User: What surface of the antitermination protein does this 71-residue minibinder cover?

Target: MSNEKLEAYKKEFVEWGRWVRCDPDRLSYPSSWFEMIMRDNIPCSSVSPNITDDRAMAIDKAVSRLSRYSVLQYQIFVLYFAKNIPEYKIAKMADMRVFSNGRIKNARNIIKENLSGAMGYVIAFLENNA

Starting binder: SMTEEDVDRGIEVFRTGGEDGAIALTLVFTILMSPDQAFELIRLIRKARRSGSEEDVQALRDFLVRVVEAQ

Predicted starting complex, target first:
């Protein structure tokens, strides 16, 4: 897949995140963790998401399937695209150096690989279910 | 491998870190557990955050201790 195509998908996922923040009740999958992190913390933007409801719902269906395939990848996808936490900060949250002198090694690489895996899963689902 | 002391430090991050602390605790321990365990972790964290009770925080701690002791 070309870098240009990947960047286009990333932009769509950002718009999906905006779409979800505007009405999180429209989600059709288990959302306990999503509700914990989203409803109280990021207000809906006054600018409407640049994505159709149909496209956002297709992405949302793929994310629902991702949550059943890998809870970790689902969590990272949501943190990155819906909560707008940059990759390095997600990795810092996962780095337990404060807890145990860095007992979780390679947190940055784990987050990077799983975000890439999450995007690949969602993209593959969208392309196979178009 | 993680120890009970690591769990106690994670619980303190949870108690004092608000949402970011809850996210950090979830991410760290989800890396180490099965999907079924991860769903239970999420349930316990949400319950403890909603209630603010020490009973629910203790249940969360006890769960995490069992997970790390099974390692």
């Amino acid at each position: 897949m070309s870098n240009e195509k990947l960047e286009a998908y990333k932009k769509e996922f950002v718009e999906w995140g905006r779409w979800v923040r505007c009405d999180p009740d429209r989600l059709s999958y288990p959302s306990s963790w999503f509700e914990m992190i989203m409803r109280d913390n990021i207000p809906c933007s006054s600018v409407s998401p640049n994505i159709t409801d149909d496209r956002a719902m297709a992405i949302d269906k793929a994310v629902s399937r991702l949550s059943r395939y890998s809870v970790l990848q689902y969590q990272i996808f949501v943190l990155y695209f819906a909560k707008n936490i940059p990759e390095y900060k997600i990795a810092k949250m996962a780095d337990m150096r404060v807890f145990s002198n860095g007992r979780i090694k390679n947190a940055r690489n784990i987050i990077k690989e799983n975000l890439s895996g999450a995007m690949g899963y969602v993209i593959a689902f969208l392309e196979n279910n178009a | 491998s993680m120890t009970e002391e690591d769990v106690d430090r994670g619980i303190e991050v949870f108690r004092t870190g608000g949402e970011d602390g809850a996210i950090a605790l979830t991410l760290v321990f989800t890396i180490l557990m099965s999907p079924d365990q991860a769903f239970e972790l999420i349930r316990l964290i949400r319950k403890a955050r909603r209630s603010g009770s020490e009973e629910d925080v203790q249940a969360l701690r006890d769960f995490l201790v069992r997970v790390v002791e099974a390692q």

Model: The site spans several helices and nearby loops, mixing aromatic and aliphatic side chains with polar and charged ones. The starting design, our first running best, has no reliable placement there. All structures and outcomes here are computed predictions, untested by experiment.

User: Could glutamate in place of Asp8, with alanine in place of Ile23, boost the binder's affinity?

Model: No, it likely reduces binding. An acid lengthens in helix 1 and a hydrophobic side chain shrinks in helix 2, but neither design docks reliably, so contacts cannot explain the loss.

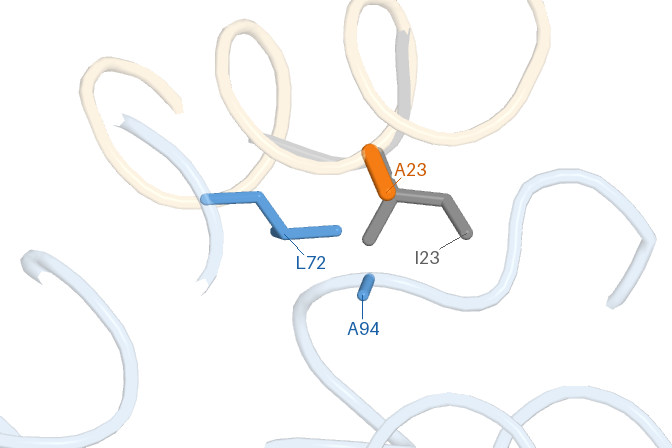
Alanine in place of Ile23 near target Leu72 and Ala94, with the old binder overlaid, the old side chain gray, the new orange and target residues blue. Here and below, any dashes link polar atoms that lie close in one sampled model; the description keeps to bonds found in a majority of the models.

User: Suppose I introduce phenylalanine in place of Arg9 and lysine in place of Leu27. What happens?

Model: Predicted binding decreases. Helix 1 loses a positive charge and helix 2 gains one, with the placement still uncertain.

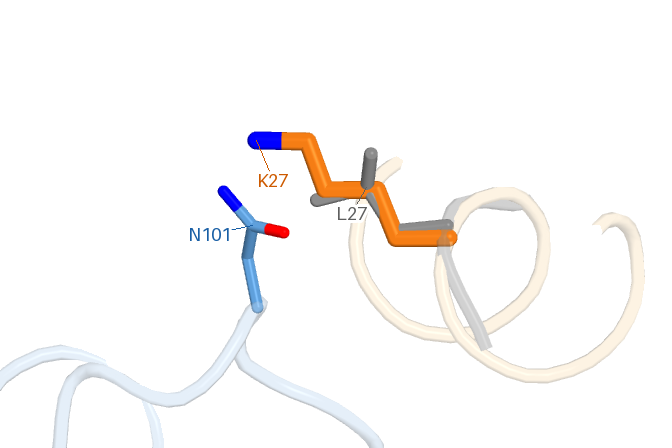
Lysine in place of Leu27, overlaid near target Asn101.

User: So with serine in place of Asp6, valine in place of Arg9 and lysine in place of Arg46, does binding go down?

Model: Yes, it is expected to drop. Helix 1 sheds two charges while helix 3 keeps its own, and no clear interface emerges.

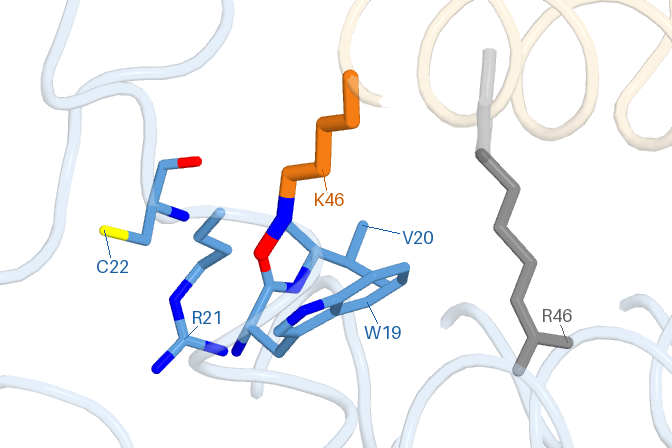
Lysine in place of Arg46, overlaid near target Trp19, Val20, Arg21 and Cys22.

User: After putting valine in place of Asp20 and tyrosine in place of Thr30, is binding lower?

Model: Yes, computed binding goes down. Helix 2 becomes more hydrophobic without settling on the target.

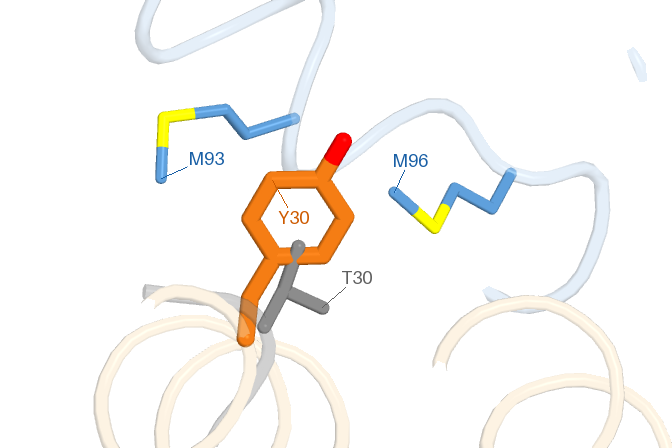
Tyrosine in place of Thr30, overlaid near target Met93 and Met96.

User: Could asparagine in place of Ile23 and phenylalanine in place of Leu27 strengthen binding?

Model: No, they likely weaken it. Two aliphatic side chains give way to an amide and a ring, with no trustworthy contacts to interpret.

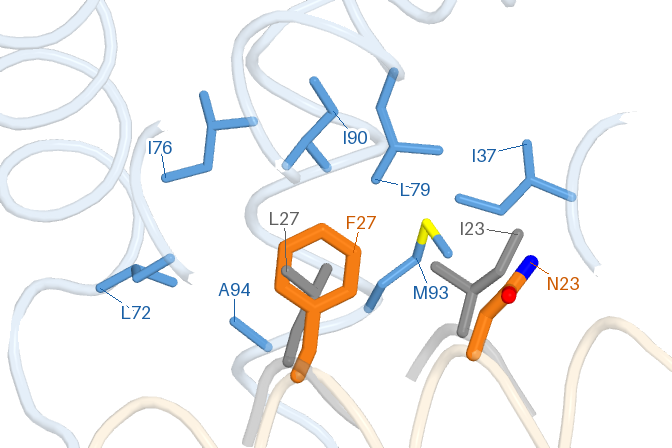
Phenylalanine in place of Leu27 and asparagine in place of Ile23, with target Ile37, Leu72, Leu79 and Met93.

User: What happens with valine in place of Arg9, tyrosine in place of Leu27 and lysine in place of Arg46?

Model: Modelled binding decreases. This is another loss involving binder Leu27, though no step changes it alone and the docking stays unresolved.

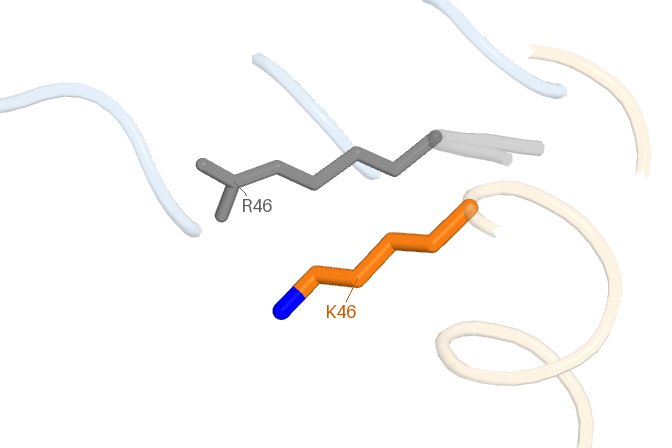
Lysine in place of Arg46, overlaid with no target residue near enough to draw.

User: If I introduce phenylalanine in place of Asp20, leucine in place of Ala24 and histidine in place of Arg46, does binding fall?

Model: Yes, it likely drops. The extra nonpolar bulk on helix 2 comes without a definite fit.

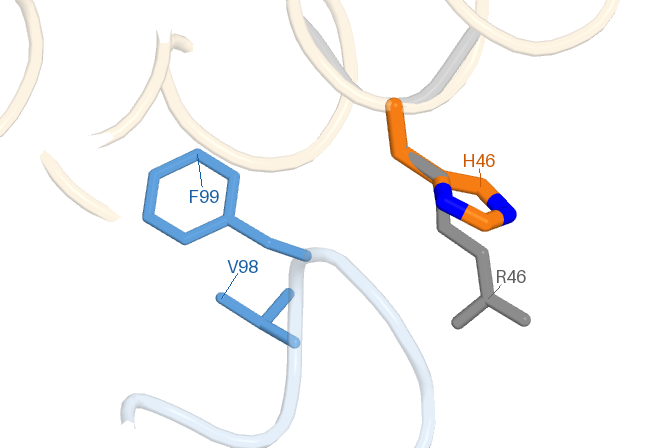
Histidine in place of Arg46, overlaid near target Val98 and Phe99.

User: With isoleucine in place of both Gly10 and Ala24, and leucine in place of Val28, is binding going down?

Model: Yes, it is predicted to. All three positions grow, but the placement is too uncertain to say why that hurts. The starting design remains the running best.

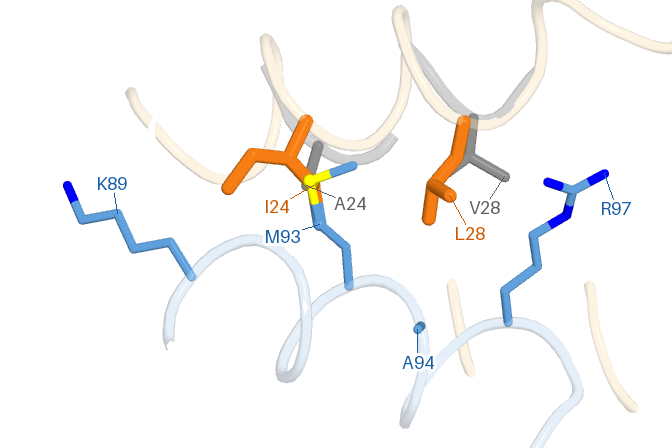
Leucine in place of Val28 and isoleucine in place of Ala24, overlaid near target Lys89, Met93, Ala94 and Arg97.

User: Could leucine in place of Glu19 and tyrosine in place of Phe39 boost binding?

Model: Yes, it likely rises greatly, and both enter the running best. The binder now docks convincingly, with Leu19 against target Met36 and Ile37, a nonpolar patch that plausibly suits leucine better than an acid. Binder Tyr39 rests on target Val71 and hydrogen-bonds to the backbone of target Ser67, which phenylalanine's side chain cannot do. Either substitution, or both, could be responsible.

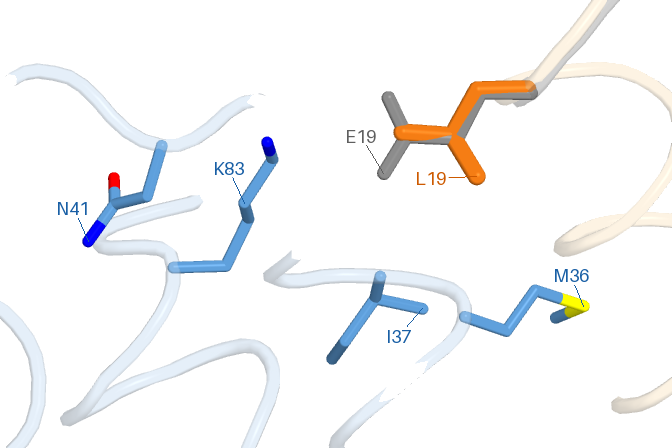
Leucine in place of Glu19, with target Met36, Ile37, Asn41 and Lys83.

User: Say I introduce valine in place of Arg9, tyrosine in place of Leu19 and valine in place of Leu25. What happens?

Model: Predicted binding decreases sharply, so none is kept. Binder position 19 keeps target Ile37 but trades Met36 for polar Asn41, perhaps because the ring fits poorly. Position 9 moves from target Asn101 to Arg97, and position 25 grazes target Met96 instead of Phe99. Binder Asp20 also loses target Met93.

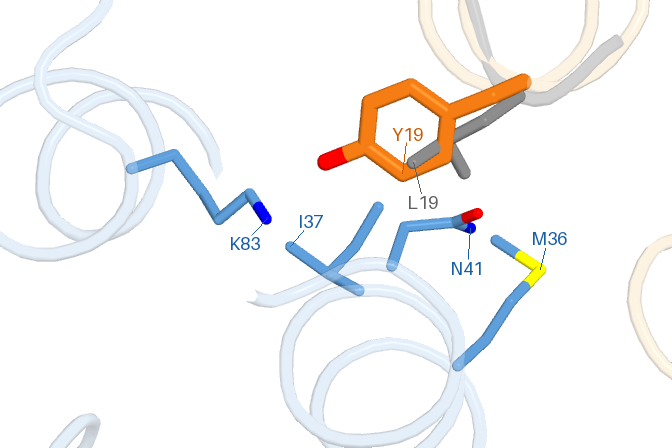
Tyrosine in place of Leu19, with target Met36, Ile37, Asn41 and Lys83.

User: So with phenylalanine in place of Met2, valine in place of Ile42 and arginine in place of Ala59, does binding go down?

Model: No, it is expected to go up, and all three carry forward. Binder Phe2 keeps methionine's contact with target Ile104 and adds Ser100, possibly through its broader surface. Binder Val42 meets target Ser32 and Trp33 as isoleucine does, while position 59 makes no lasting contact either way. Their contributions cannot be separated.

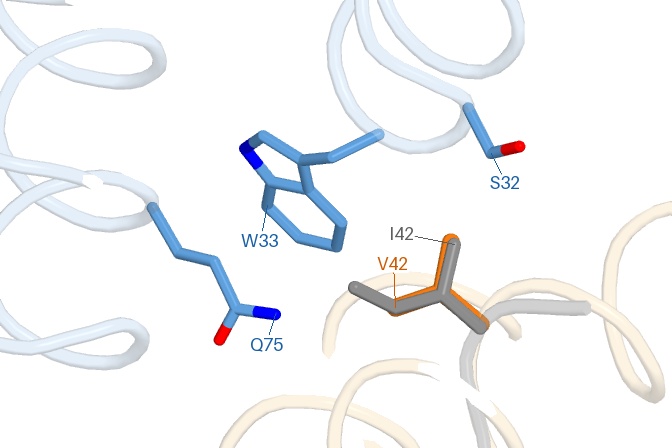
Valine in place of Ile42, with target Ser32, Trp33 and Gln75.

User: After putting threonine in place of Asp6 and leucine in place of Thr26, is binding lower?

Model: Yes, computed binding is far lower, and the running best stands. Binder position 6 gives up its salt bridge with target Arg103 and touches Phe99. Binder Leu26 still meets target Trp33, but its bulk may displace helix 2: binder Ile23 loses Trp33, and both Ile23 and Asp20 lose target Met93. An added hydrogen bond from binder Tyr39 to target Ser67 apparently cannot compensate.

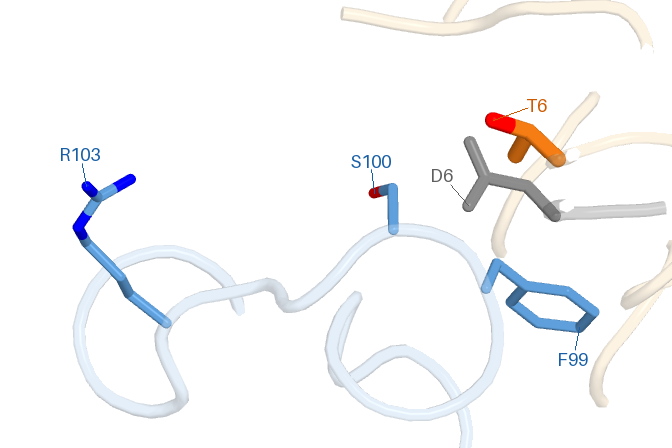
Threonine in place of Asp6, with target Phe99, Ser100 and Arg103.

User: Could alanine in place of Asp20 and leucine in place of Ile23 improve affinity?

Model: No, they likely reduce it greatly and are discarded. In the running best, Asp20 touches target Met93, and Ile23 nestles among target Trp33, Ile37, Leu79 and Met93. With these substitutions, reliable docking disappears. Isoleucine's branching may matter, though removing the aspartate could also be the cause.

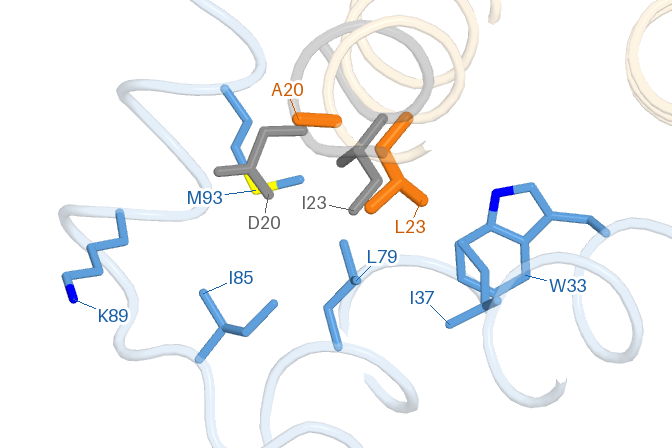
Leucine in place of Ile23 and alanine in place of Asp20, with target Trp33, Ile37, Leu79 and Met93.

User: What happens with asparagine in place of Ile23, isoleucine in place of Tyr39 and alanine in place of Arg50?

Model: Modelled binding decreases steeply, leaving the running best unchanged. The placement again becomes uncertain. An amide probably suits the hydrophobic cluster around binder position 23 poorly, and isoleucine lacks tyrosine's hydroxyl for bonding to target Ser67. Binder Arg50 has no steady contact to lose.

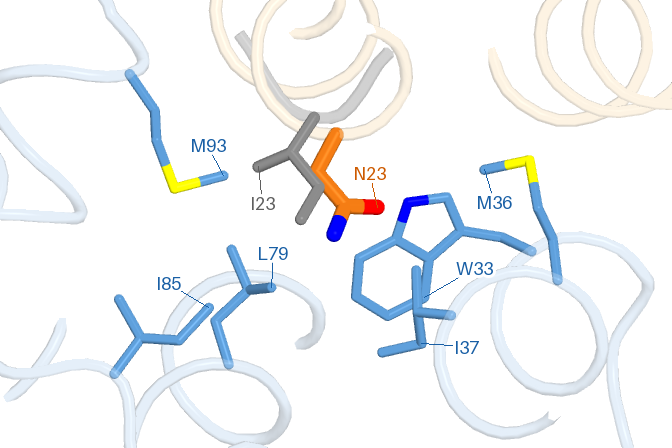
Asparagine in place of Ile23, with target Trp33, Ile37, Leu79 and Met93.

User: If I introduce glutamate in place of Leu19, methionine in place of Thr30 and phenylalanine in place of Ala38, does binding go down?

Model: Yes, it likely drops, so these are set aside. Binder position 19 exchanges target Met36 and Ile37 for a salt bridge with Lys83. Position 30 keeps target Leu72 and adds Val71, but loses its hydrogen bond to Gln75. Position 38 reaches beyond target Val71 to Trp33 and Gln75, while binder Ile23 loses Trp33.

Binder Asp20 also gains a salt bridge with target Lys89, and binder Thr26 gains hydrogen bonds to target Trp33 and Gln75. Polar groups must shed water to pair, so these gains may not repay the lost packing.

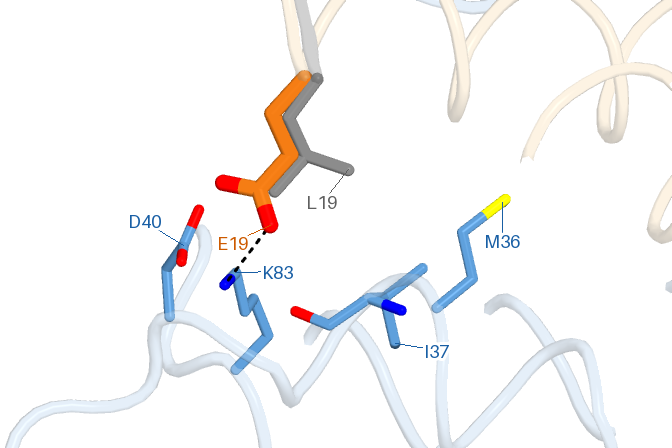
Glutamate in place of Leu19, with target Met36, Ile37, Asp40 and Lys83.

User: With isoleucine in place of Val13 and alanine in place of Arg46, is binding going down?

Model: No, it is predicted to go up instead, and both join the running best. Binder Ile13 rests against target Phe99, which valine only brushes. Binder Ala46 keeps target Met36, giving up arginine's salt bridge with target Glu35 but also its proximity to positive Arg39. Closer packing, reduced repulsion or both could explain the gain. Elsewhere, binder Phe2 and Ala24 gain target Phe99, binder Thr30 adds packing against target Gln75, and binder Val28 loses target Met96.

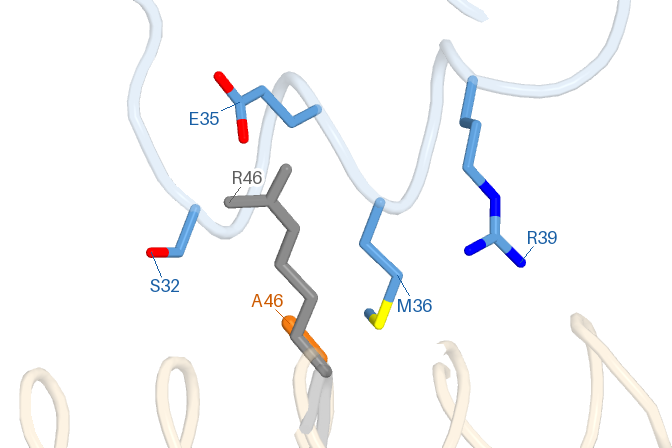
Alanine in place of Arg46, with target Ser32, Glu35, Met36 and Arg39.

User: Which design is best overall?

Model: The one carrying Phe2, Ile13, Leu19, Tyr39, Val42, Ala46 and Arg59. It has a confidently modelled interface and is predicted to bind far better than the start.

Final binder: SFTEEDVDRGIEIFRTGGLDGAIALTLVFTILMSPDQAYELVRLIAKARRSGSEEDVQRLRDFLVRVVEAQ

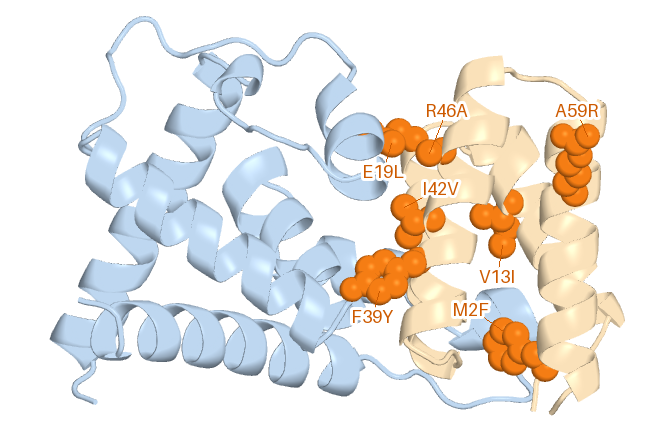
The whole final complex, target pale blue and binder pale orange, with side chains that differ from the start as orange spheres.

User: What does this target want from a binder?

Model: The predictions favor a largely hydrophobic helix 2, with Ile23 against target Trp33, Ile37, Leu79 and Met93, and binder Leu27, Val28 and Ile31 extending that face. Nonpolar side chains at binder positions 2, 13 and 24 surround target Phe99, while compact Val42 and Ala46 meet target Trp33 and Met36, respectively. Leucine is favored at binder position 19, although its contacts do not persist in the final model.

The favored polar pairings are binder Asp6 with target Arg103, binder Thr30 with target Gln75, and binder Tyr39 with the target's Ser67 backbone. The predictions discourage replacing those residues or Ile23, enlarging Thr26, trading packing for salt bridges, and possibly placing positive charge near target Arg39, where binder Arg50 ends up. Because every step combines substitutions, each single-position preference remains an inference.